Mutating a nanobody against a tautomerase-like protein

The target was a 4-oxalocrotonate tautomerase-like domain-containing protein from Pseudomonadota.

Target sequence: MPIIRITVPEGTELSKKDIIRTEIKSAVLRTLAPKETKYDYVSVSEAHGVIGDGLPVVDVDLRPGREAERKKALVDAIARILFDALNVDSKDIYVLFRENVAENHYTGGSPLPEWKPASHLDSSDQ

Starting nanobody, numbered sequentially along the chain: QVQLQESGGGLVQPGGSLRLSCAASGSKDSPRAMGWYRQDPGKGRELVALIFLFGVTLYAGSVKGRFTISRDNAKNTVYLEMSSLKPEDTAVYYCNADVLGPGGPIEEFWGQGTQVTVSS

Predicted starting complex, target first:
């Protein structure tokens, strides 16, 4: 269950923030492949004095186990979405992944299980 | 209602090439993402490749450098160029597409699958 926080420049229009939230949620579902999609938390906020004088910052909190290819695809998707919505160059976007063990994530009072990709090569129980 | 039609599967020798196609029809909007999954009998489907409407791609590590995904947005069609095929690439390949509903959830659609067999 990834949590994504997007910090955008002060004064960003509400309609652009809605587009960013919706498009990044779609990208998260396809790249990070969470099992619980109803509880993916994607939020957009404004801040003054972000990296590069208000340039966008993206924080991603998630369980370990996503392959580097998944993270790279999400980074590339975020860069394109922010370029289309805000005209921000990809080199001016900072994306930080923070991995924390599954037992430190709680929903409904219970810890999350480990995240594992679906794979026929990952049939360890067979 | 969105429908996905796959074509291009078949039998090929190791080292050979195939091109899969999948056309989406019945959608008012272009799919946000299209891609390919594959499945061996009795196993789960695994990601092969994805392509977003704006061209960002994701490949499974096992196919990176050998497979290329592309899409034609005017035709709502996704292609998978498979080269340097190996026996372990043998599977049923399923086309997949996402349509983002108005203000709401993503709707996922699947094709019926096309068999790819890599054998001597």
């Amino acid at each position: 269950m990834p949590i994504i926080r997007i910090t955008v420049p002060e004064g960003t229009e509400l309609s652009k923030k809605d587009i960013i939230r919706t498009e990044i949620k779609s990208a998260v579902l396809r790249t990070l492949a969470p099992k619980e999609t109803k509880y993916d938390y994607v939020s957009v906020s404004e801040a003054h004095g972000v990296i590069g004088d208000g340039l966008p910052v993206v924080d991603v909190d998630l369980r370990p186990g996503r392959e580097a290819e998944r993270k790279k695809a999400l980074v590339d998707a975020i860069a394109r979405i922010l370029f289309d919505a805000l005209n921000v160059d990809s080199k001016d976007i900072y994306v930080l992944f923070r991995e924390n063990v599954a037992e430190n994530h709680y929903t409904g009072g219970s810890p999350l299980p480990e995240w594992k990709p679906a794979s026929h090569l990952d049939s360890s129980d067979q | 209602q969105v429908q996905l039609q796959e074509s291009g599967g078949g039998l090929v020798q190791p080292g050979g090439s195939l091109r899969l196609s999948c056309a989406a029809s019945g959608s008012k909007d272009s799919p946000r993402a299209m891609g390919w999954y594959r499945q061996d009998p009795g196993k789960g489907r695994e990601l092969v490749a994805l392509i977003f409407l704006f061209g960002v791609t994701l490949y499974a590590g096992s196919v990176k450098g050998r497979f290329t995904i592309s899409r034609d947005n005017a035709k709502n069609t996704v292609y998978l160029e498979m080269s340097s095929l190996k026996p372990e690439d043998t599977a049923v390949y399923y086309c997949n597409a996402d349509v983002l509903g108005p203000g709401g959830p993503i709707e996922e659609f699947w094709g019926q699958g096309t068999q790819v067999t890599v054998s001597s």

All structures and binding effects described here were computed, and none was measured.

The first mutant, L53R, replaced a leucine in the binder's CDR2 loop with arginine. The starting design, which served as the template, had no reliable placement on the target, so Leu53 had no assignable contacts. The mutation brought a predicted gain, and this mutant became the template. Arg53 formed a salt bridge with Glu23 on a target helix, and this pairing of opposite charges probably helped to orient the nanobody.

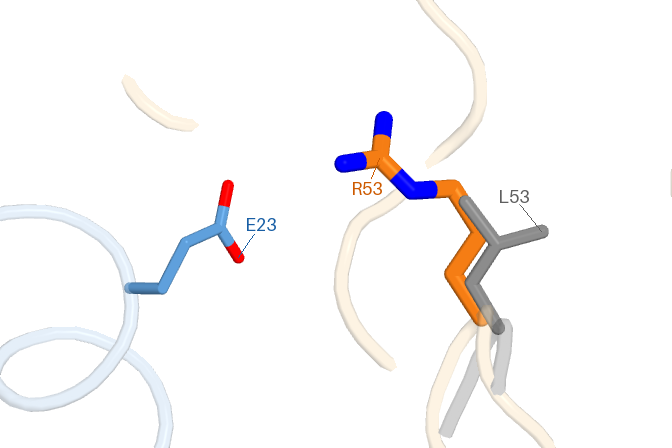
L53R beside target Glu23, with the old side chain in gray, the new one in orange and the target residue in blue. These views use one predicted model apiece and draw its polar contacts as dashes; some don't hold up in repeat predictions, and the text doesn't count them.

V56T exchanged a methyl group for a hydroxyl in CDR2, where Val56 rested against target Ala73 and Asp76. The mutant ranked far lower than the template and was set aside. It had no well-defined binding position. Threonine is nearly the same shape as valine, so the likely cost in this template was a hydroxyl that gave up water without finding a good partner.

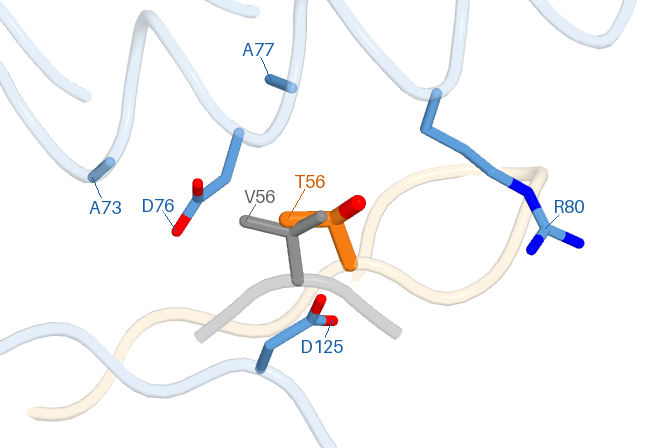
V56T with target Ala73, Asp76, Ala77, Arg80 and Asp125.

Further along CDR2, Leu58 lay against target Glu69, Arg70 and Ala73, and L58W put tryptophan there. The predicted effect was strongly negative, and leucine stayed. No dependable complex emerged, perhaps because the rigid indole ring was too large for the space beside that helix.

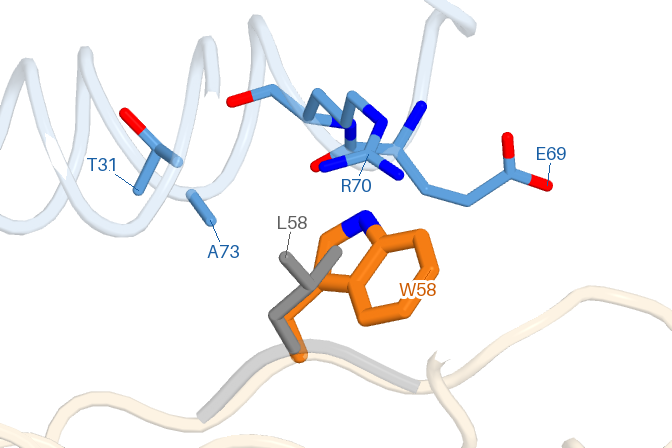
L58W overlaid on the template's pose, with target Thr31, Glu69, Arg70 and Ala73.

R32N/R53L/F54L/L58I altered CDR1 at position 32 and CDR2 at the other sites. Binder Arg32 and Arg53 both formed salt bridges with target Glu23. Binder Phe54 touched target Ala77, Arg80 and Ile81, with a backbone hydrogen bond to that arginine, while binder Leu58 met target Glu69, Arg70 and Ala73. A large predicted loss followed, and the set was dropped. The nanobody could no longer be placed with confidence. Removing both partners of Glu23 was a plausible cause, although the mutations could not be judged separately.

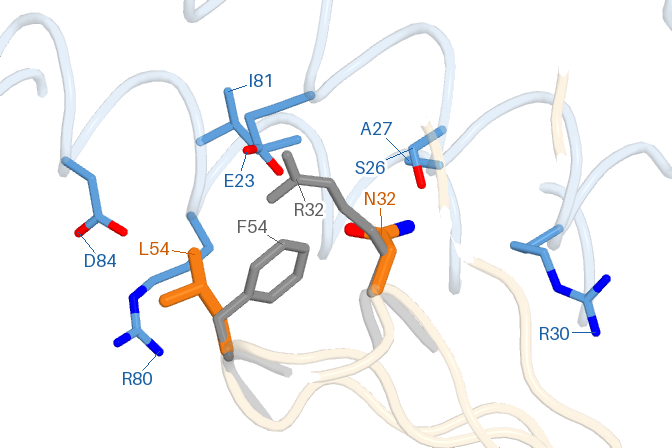
F54L and R32N overlaid on the template's pose, with target Glu23, Ser26, Ala27, Arg30, Arg80, Ile81 and Asp84.

A33E introduced an acid into CDR1, where the small Ala33 sat against target Arg30. This mutant was expected to be a much weaker binder and was not kept. Its position on the target was unresolved. Glutamate can pair with arginine only if it has room to do so, and this site may have been too tight.

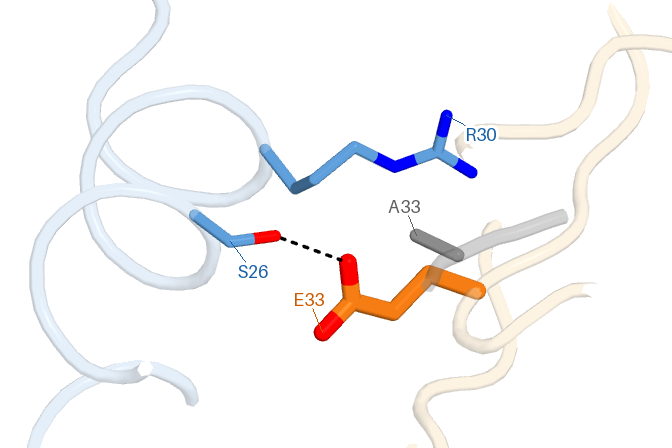
A33E with target Ser26 and Arg30.

F52H/R53N/T57I/N96S reached into CDR2 and CDR3. In CDR2, Phe52 covered target Ala27, Arg30 and Thr31, Arg53 paired with target Glu23, and Thr57 grazed target Ala73. In CDR3, Asn96 hydrogen-bonded to target Arg30. The combination was predicted to be strongly deleterious, leaving the template unchanged. No clear binding mode remained. A more polar ring at position 52 and the missing charge at 53 could both have contributed.

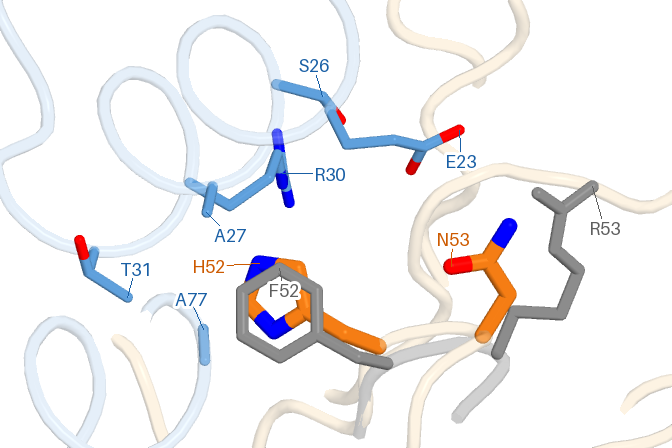
F52H and R53N overlaid on the template's pose, with target Glu23, Ser26, Ala27, Arg30, Thr31 and Ala77.

D98K reversed the charge of CDR3 residue Asp98, which lay against target Arg30 and formed a salt bridge with it. The mutant ranked far lower, so aspartate was retained. The complex became uncertain, presumably because lysine turned an attraction to Arg30 into a repulsion.

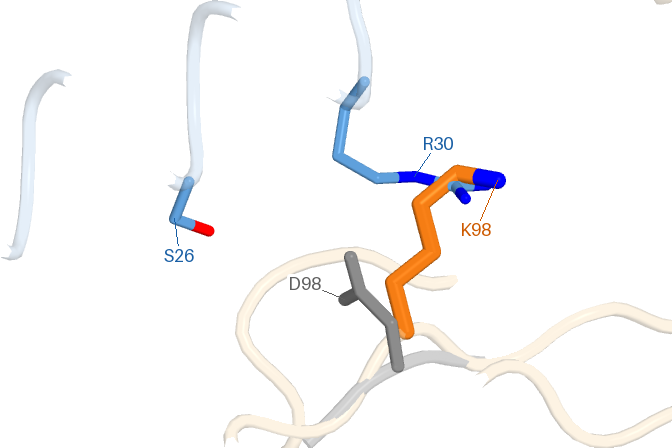
D98K overlaid on the template's pose, with target Ser26 and Arg30.

R32K exchanged one positive side chain for another in CDR1, where Arg32 leaned on target Glu23 in a salt bridge. The predicted effect was negative, and arginine stayed. The lysine mutant had no trustworthy placement. Charge alone was apparently insufficient, perhaps because arginine's flat guanidinium group offers a broader surface and more hydrogen bonds than lysine's amine.

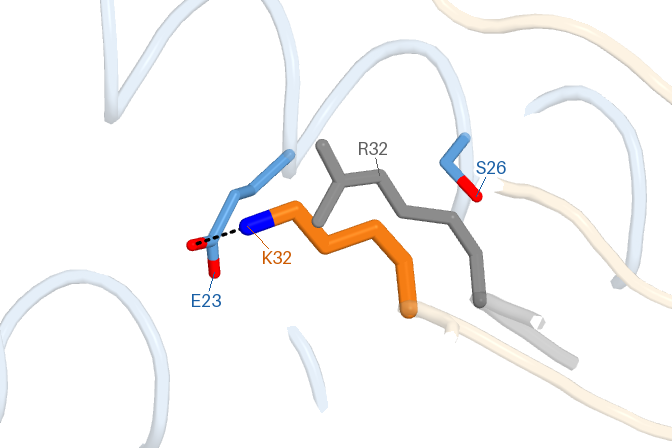
R32K with target Glu23 and Ser26.

R32P put proline in place of the same binder arginine, the partner of target Glu23. The result was a predicted loss, and the mutation was discarded. Contacts could not be assigned reliably. Proline cannot form the salt bridge, and its constrained backbone may also have reshaped CDR1.

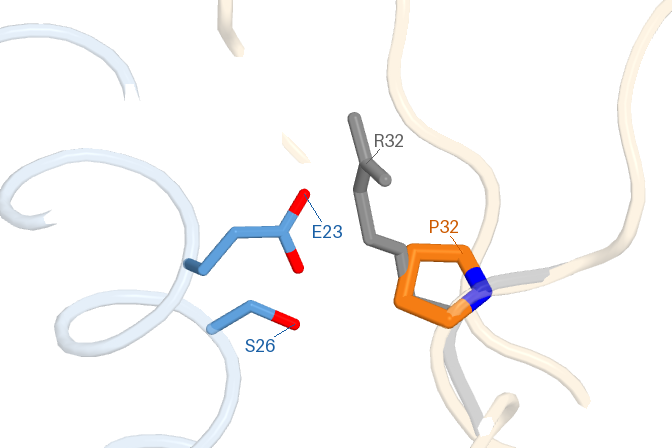
R32P overlaid on the template's pose, with target Glu23 and Ser26.

I106H placed histidine in CDR3, where Ile106 touched target Ser26 and Leu29. It was predicted to be beneficial and entered the template. His106 kept both contacts, reached target Arg30 and hydrogen-bonded to target Ser26. That serine also gained a hydrogen bond from binder Asp98 and a contact with binder Arg32, while binder Phe52 reached target Ala77. Meanwhile, target Arg30 lost its hydrogen bond with binder Tyr37 and its close packing with binder Phe52 and Asp98. The fuller engagement of Ser26 may have outweighed those losses.

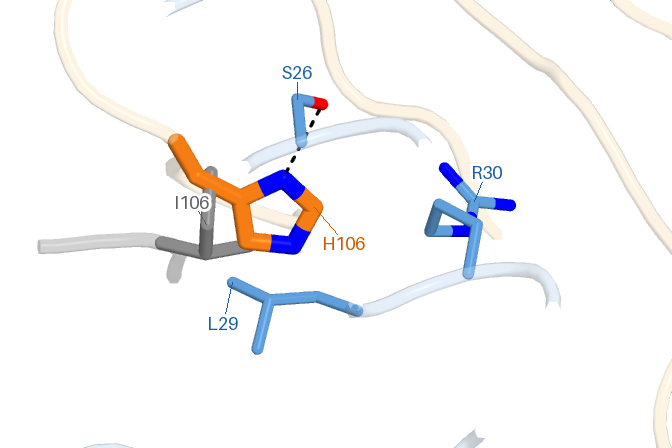
I106H with target Ser26, Leu29 and Arg30.

R32Y/L58D/A97T/G101E involved all three binder loops. Arg32 contacted target Glu23 and Ser26, and Leu58 lay along target Glu69, Arg70 and Ala73. In CDR3, Ala97 and Gly101 only brushed target Arg30 and Glu23, respectively. The mutant ranked far below the template and went no further. It lacked a credible docking position. Losing a salt bridge while adding acids near target Glu23 and Glu69 probably made the charges less complementary, though no single cause was isolated.

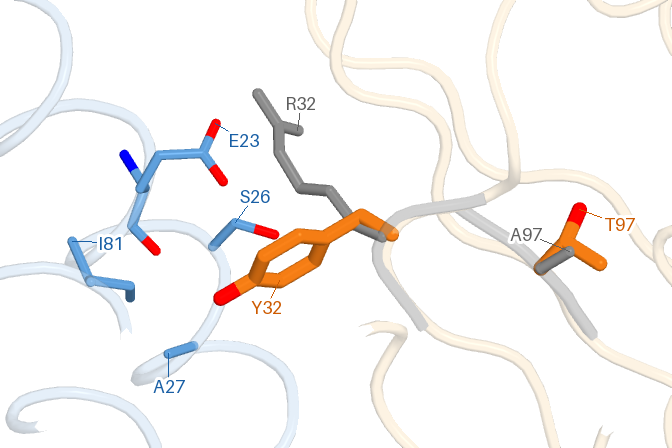
R32Y and A97T overlaid on the template's pose, with target Glu23, Ser26, Ala27 and Ile81.

V56G/T57L/L58M/D98E rewrote part of CDR2 and lengthened an acid in CDR3. Binder Val56 met target Ala73 and Asp76, Thr57 skimmed target Ala73, Leu58 touched target Glu69, Arg70 and Ala73, and Asp98 hydrogen-bonded to target Ser26. Together the mutations gave a large predicted loss, and none was carried forward. The interface was no longer well defined. Glycine may have loosened CDR2, or the longer acid may have fitted poorly beside Ser26.

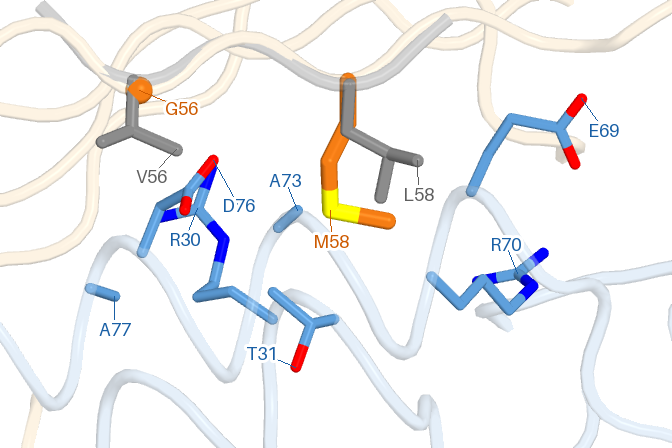
L58M and V56G overlaid on the template's pose, with target Arg30, Thr31, Glu69, Arg70, Ala73, Asp76 and Ala77.

F54L/V56T/P105E/H106L combined mutations in CDR2 and CDR3. Binder Phe54 sat against the target helix around Arg80 and Ile81, and Val56 against target Ala73 and Asp76. Binder Pro105 had no consistent contact, while His106 engaged target Ser26, Leu29 and Arg30. This mutant was expected to be a stronger binder, and all four mutations entered the template.

The nanobody shifted on the target. Its Leu54 kept the backbone hydrogen bond to target Arg80 and touched target Arg80, Ile81 and Asp84. Its Thr56 nestled against target Ala73, Asp76 and Ala77, hydrogen-bonding to Asp76 and the backbone of Ala77. In CDR3, Glu105 formed a salt bridge with target Arg21, although it also lay near the like charge of Asp40 in a target loop, and Leu106 met target Lys25 and Ser26. Elsewhere in the binder, Ala33 gained a backbone hydrogen bond to target Ser26, Arg53 renewed its salt bridge with target Glu23, and Phe52 traded target Ala77 for Arg30. Binder Leu58 left target Arg70, and binder Asn96 lost its hydrogen bond to target Arg30.

V56T alone had caused a large predicted loss in an earlier template, so the new surroundings may have been what gave its hydroxyl suitable partners. The predicted gain belonged to the whole combination.

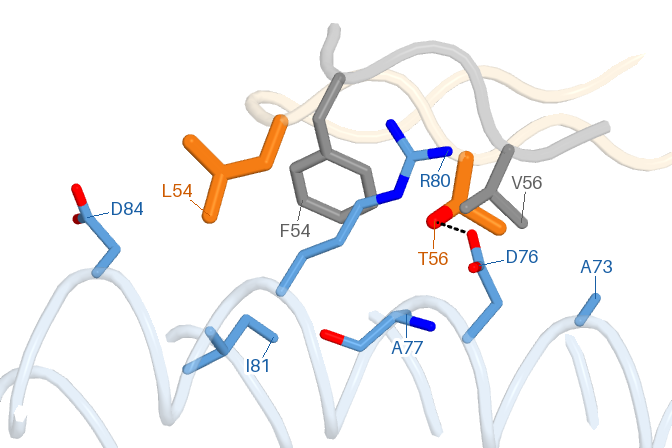
V56T and F54L with target Ala73, Asp76, Ala77, Arg80, Ile81 and Asp84.

L58Q brought an amide into CDR2, where Leu58 now touched target Thr31, Glu69 and Ala73. The mutation was predicted to be strongly deleterious and was not adopted. No convincing complex was obtained. Glutamine was probably too polar and flexible to replace leucine against the methyl groups of Thr31 and Ala73.

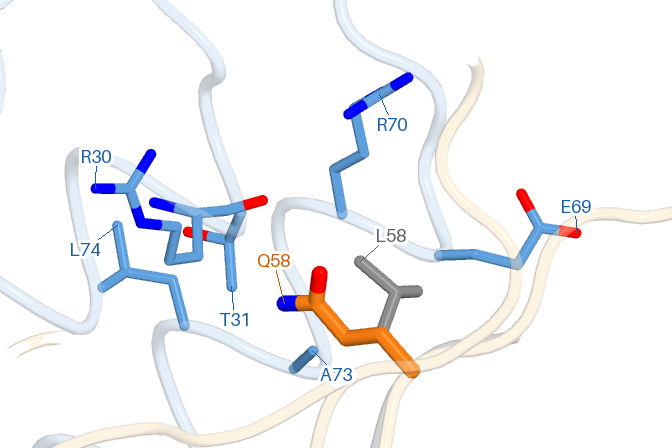
L58Q overlaid on the template's pose, with target Arg30, Thr31, Glu69, Arg70, Ala73 and Leu74.

A33G/F52L/R53L/G101N again spanned the three binder loops. Ala33 touched target Arg30 and made a backbone hydrogen bond to target Ser26, while Phe52 covered target Ala27, Arg30 and Thr31. Binder Arg53 bridged target Glu23 and Asp84, and binder Gly101 had no persistent contact. The mutant ranked lower, and the template stood.

An interface was still discernible. Binder Gly33 made a backbone hydrogen bond to target Arg30, and Leu52 kept target Ala27 and Arg30 but missed Thr31. Binder Leu53 merely grazed target Glu23, and binder Asn101 found no regular partner. Among other rearrangements, binder Asp98 lost its hydrogen bond to target Ser26, and binder Glu108 its salt bridge with target Arg30. The missing salt bridges and reduced packing probably shared responsibility.

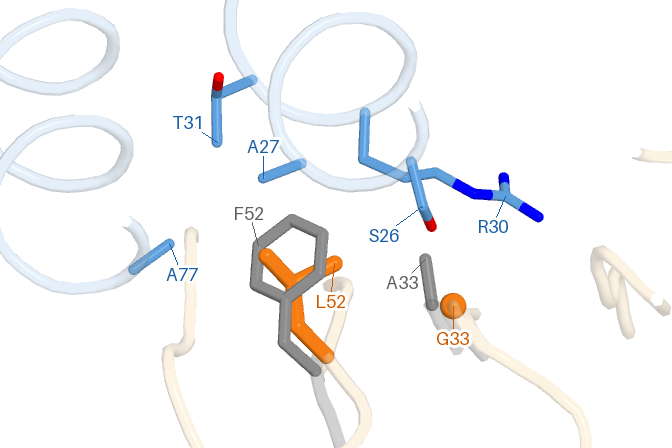
F52L and A33G with target Ser26, Ala27, Arg30, Thr31 and Ala77.

R32I/L54N/L100I/L106I replaced an arginine and three leucines. In CDR1, Arg32 engaged target Glu23 and Ser26, and in CDR2, Leu54 met target Arg80, Ile81 and Asp84. In CDR3, Leu100 touched target Thr22, and Leu106 target Lys25 and Ser26. The predicted effect was strongly negative, so the set was discarded. The binding position became indeterminate. Likely contributors were the lost salt bridge to Glu23 and a polar amide facing the hydrophobic Ile81.

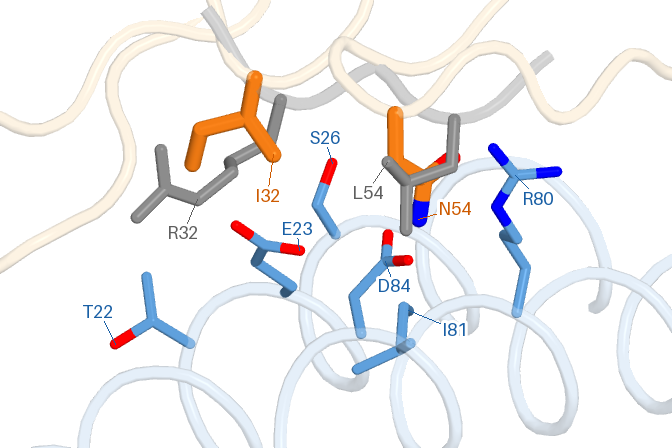
L54N and R32I with target Thr22, Glu23, Ser26, Arg80, Ile81 and Asp84.

L58M substituted an unbranched hydrophobic side chain for the CDR2 leucine beside target Thr31, Glu69 and Ala73. The mutant was expected to be a weaker binder, and leucine remained. Met58 kept target Thr31 and Ala73 but exchanged Glu69 for Arg70. Binder Tyr37 and Asn96 regained hydrogen bonds to target Arg30, whereas binder Ala33 lost its hold on target Ser26 and Arg30. Methionine fared better than glutamine, consistent with a hydrophobic site, but its different shape may have nudged CDR1 away from the target.

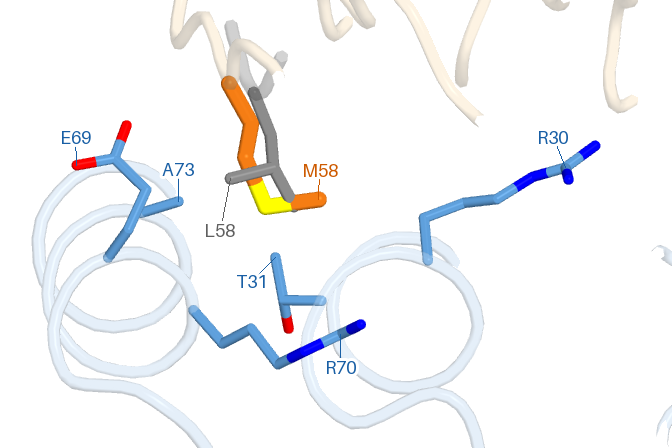
L58M with target Arg30, Thr31, Glu69, Arg70 and Ala73.

D98N converted an acid to its amide in CDR3, where Asp98 hydrogen-bonded to target Ser26 and formed a salt bridge with target Arg30. This produced a large predicted loss, and aspartate was kept. The mutant could not be positioned reliably. Because asparagine is about the same size, the result pointed to the negative charge, in agreement with D98K.

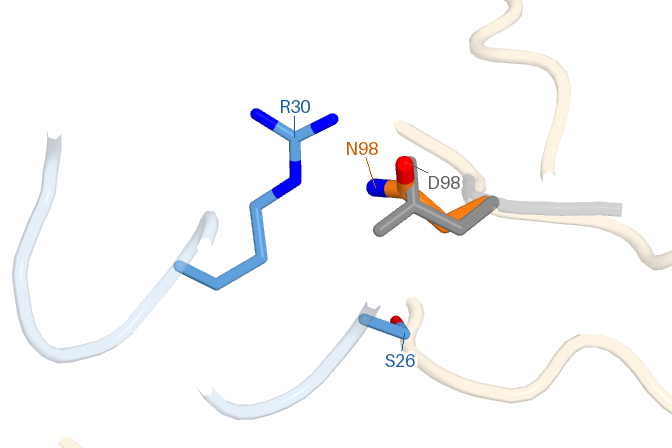
D98N overlaid on the template's pose, with target Ser26 and Arg30.

The best design overall was the template established by F54L/V56T/P105E/H106L. Relative to the starting nanobody it carried L53R/F54L/V56T/P105E/I106L, ranked far higher and had a confidently predicted interface.

Final sequence: QVQLQESGGGLVQPGGSLRLSCAASGSKDSPRAMGWYRQDPGKGRELVALIFRLGTTLYAGSVKGRFTISRDNAKNTVYLEMSSLKPEDTAVYYCNADVLGPGGELEEFWGQGTQVTVSS

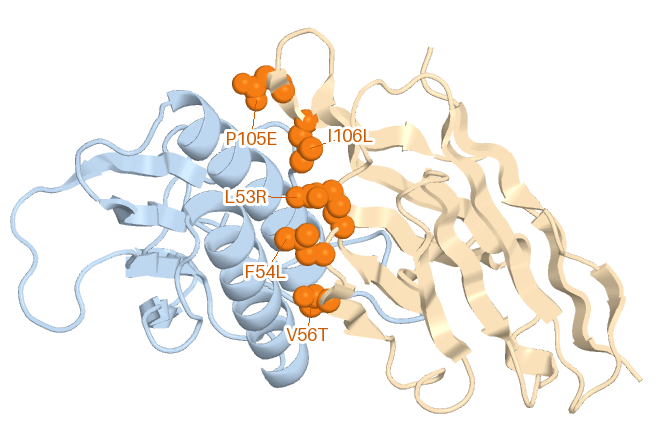
The whole final complex, with the target in pale blue, the binder in pale orange and side chains that differ from the start as orange spheres.

The predictions favored a binder that matched the charges on this helical surface. That meant arginines at binder positions 32 and 53 facing target Glu23, with the latter also reaching target Asp84, and aspartate at binder position 98 facing target Ser26 and Arg30. Binder Glu105 and Glu108 added salt bridges to target Arg21 and Arg30, respectively, although neither was tested alone.

Around these charges, the favored binder side chains fitted closely: a small alanine at 33, an aromatic ring at 52 and leucine at 58, with further packing from leucines at 50, 54, 100 and 106. Threonine at 56 was favored only in a combination where it could hydrogen-bond to target Asp76 and Ala77. The predictions argued against replacing binder Arg32 even with lysine, neutralizing or reversing binder Asp98, putting glutamate at 33, or making position 58 bulkier, more polar or more flexible.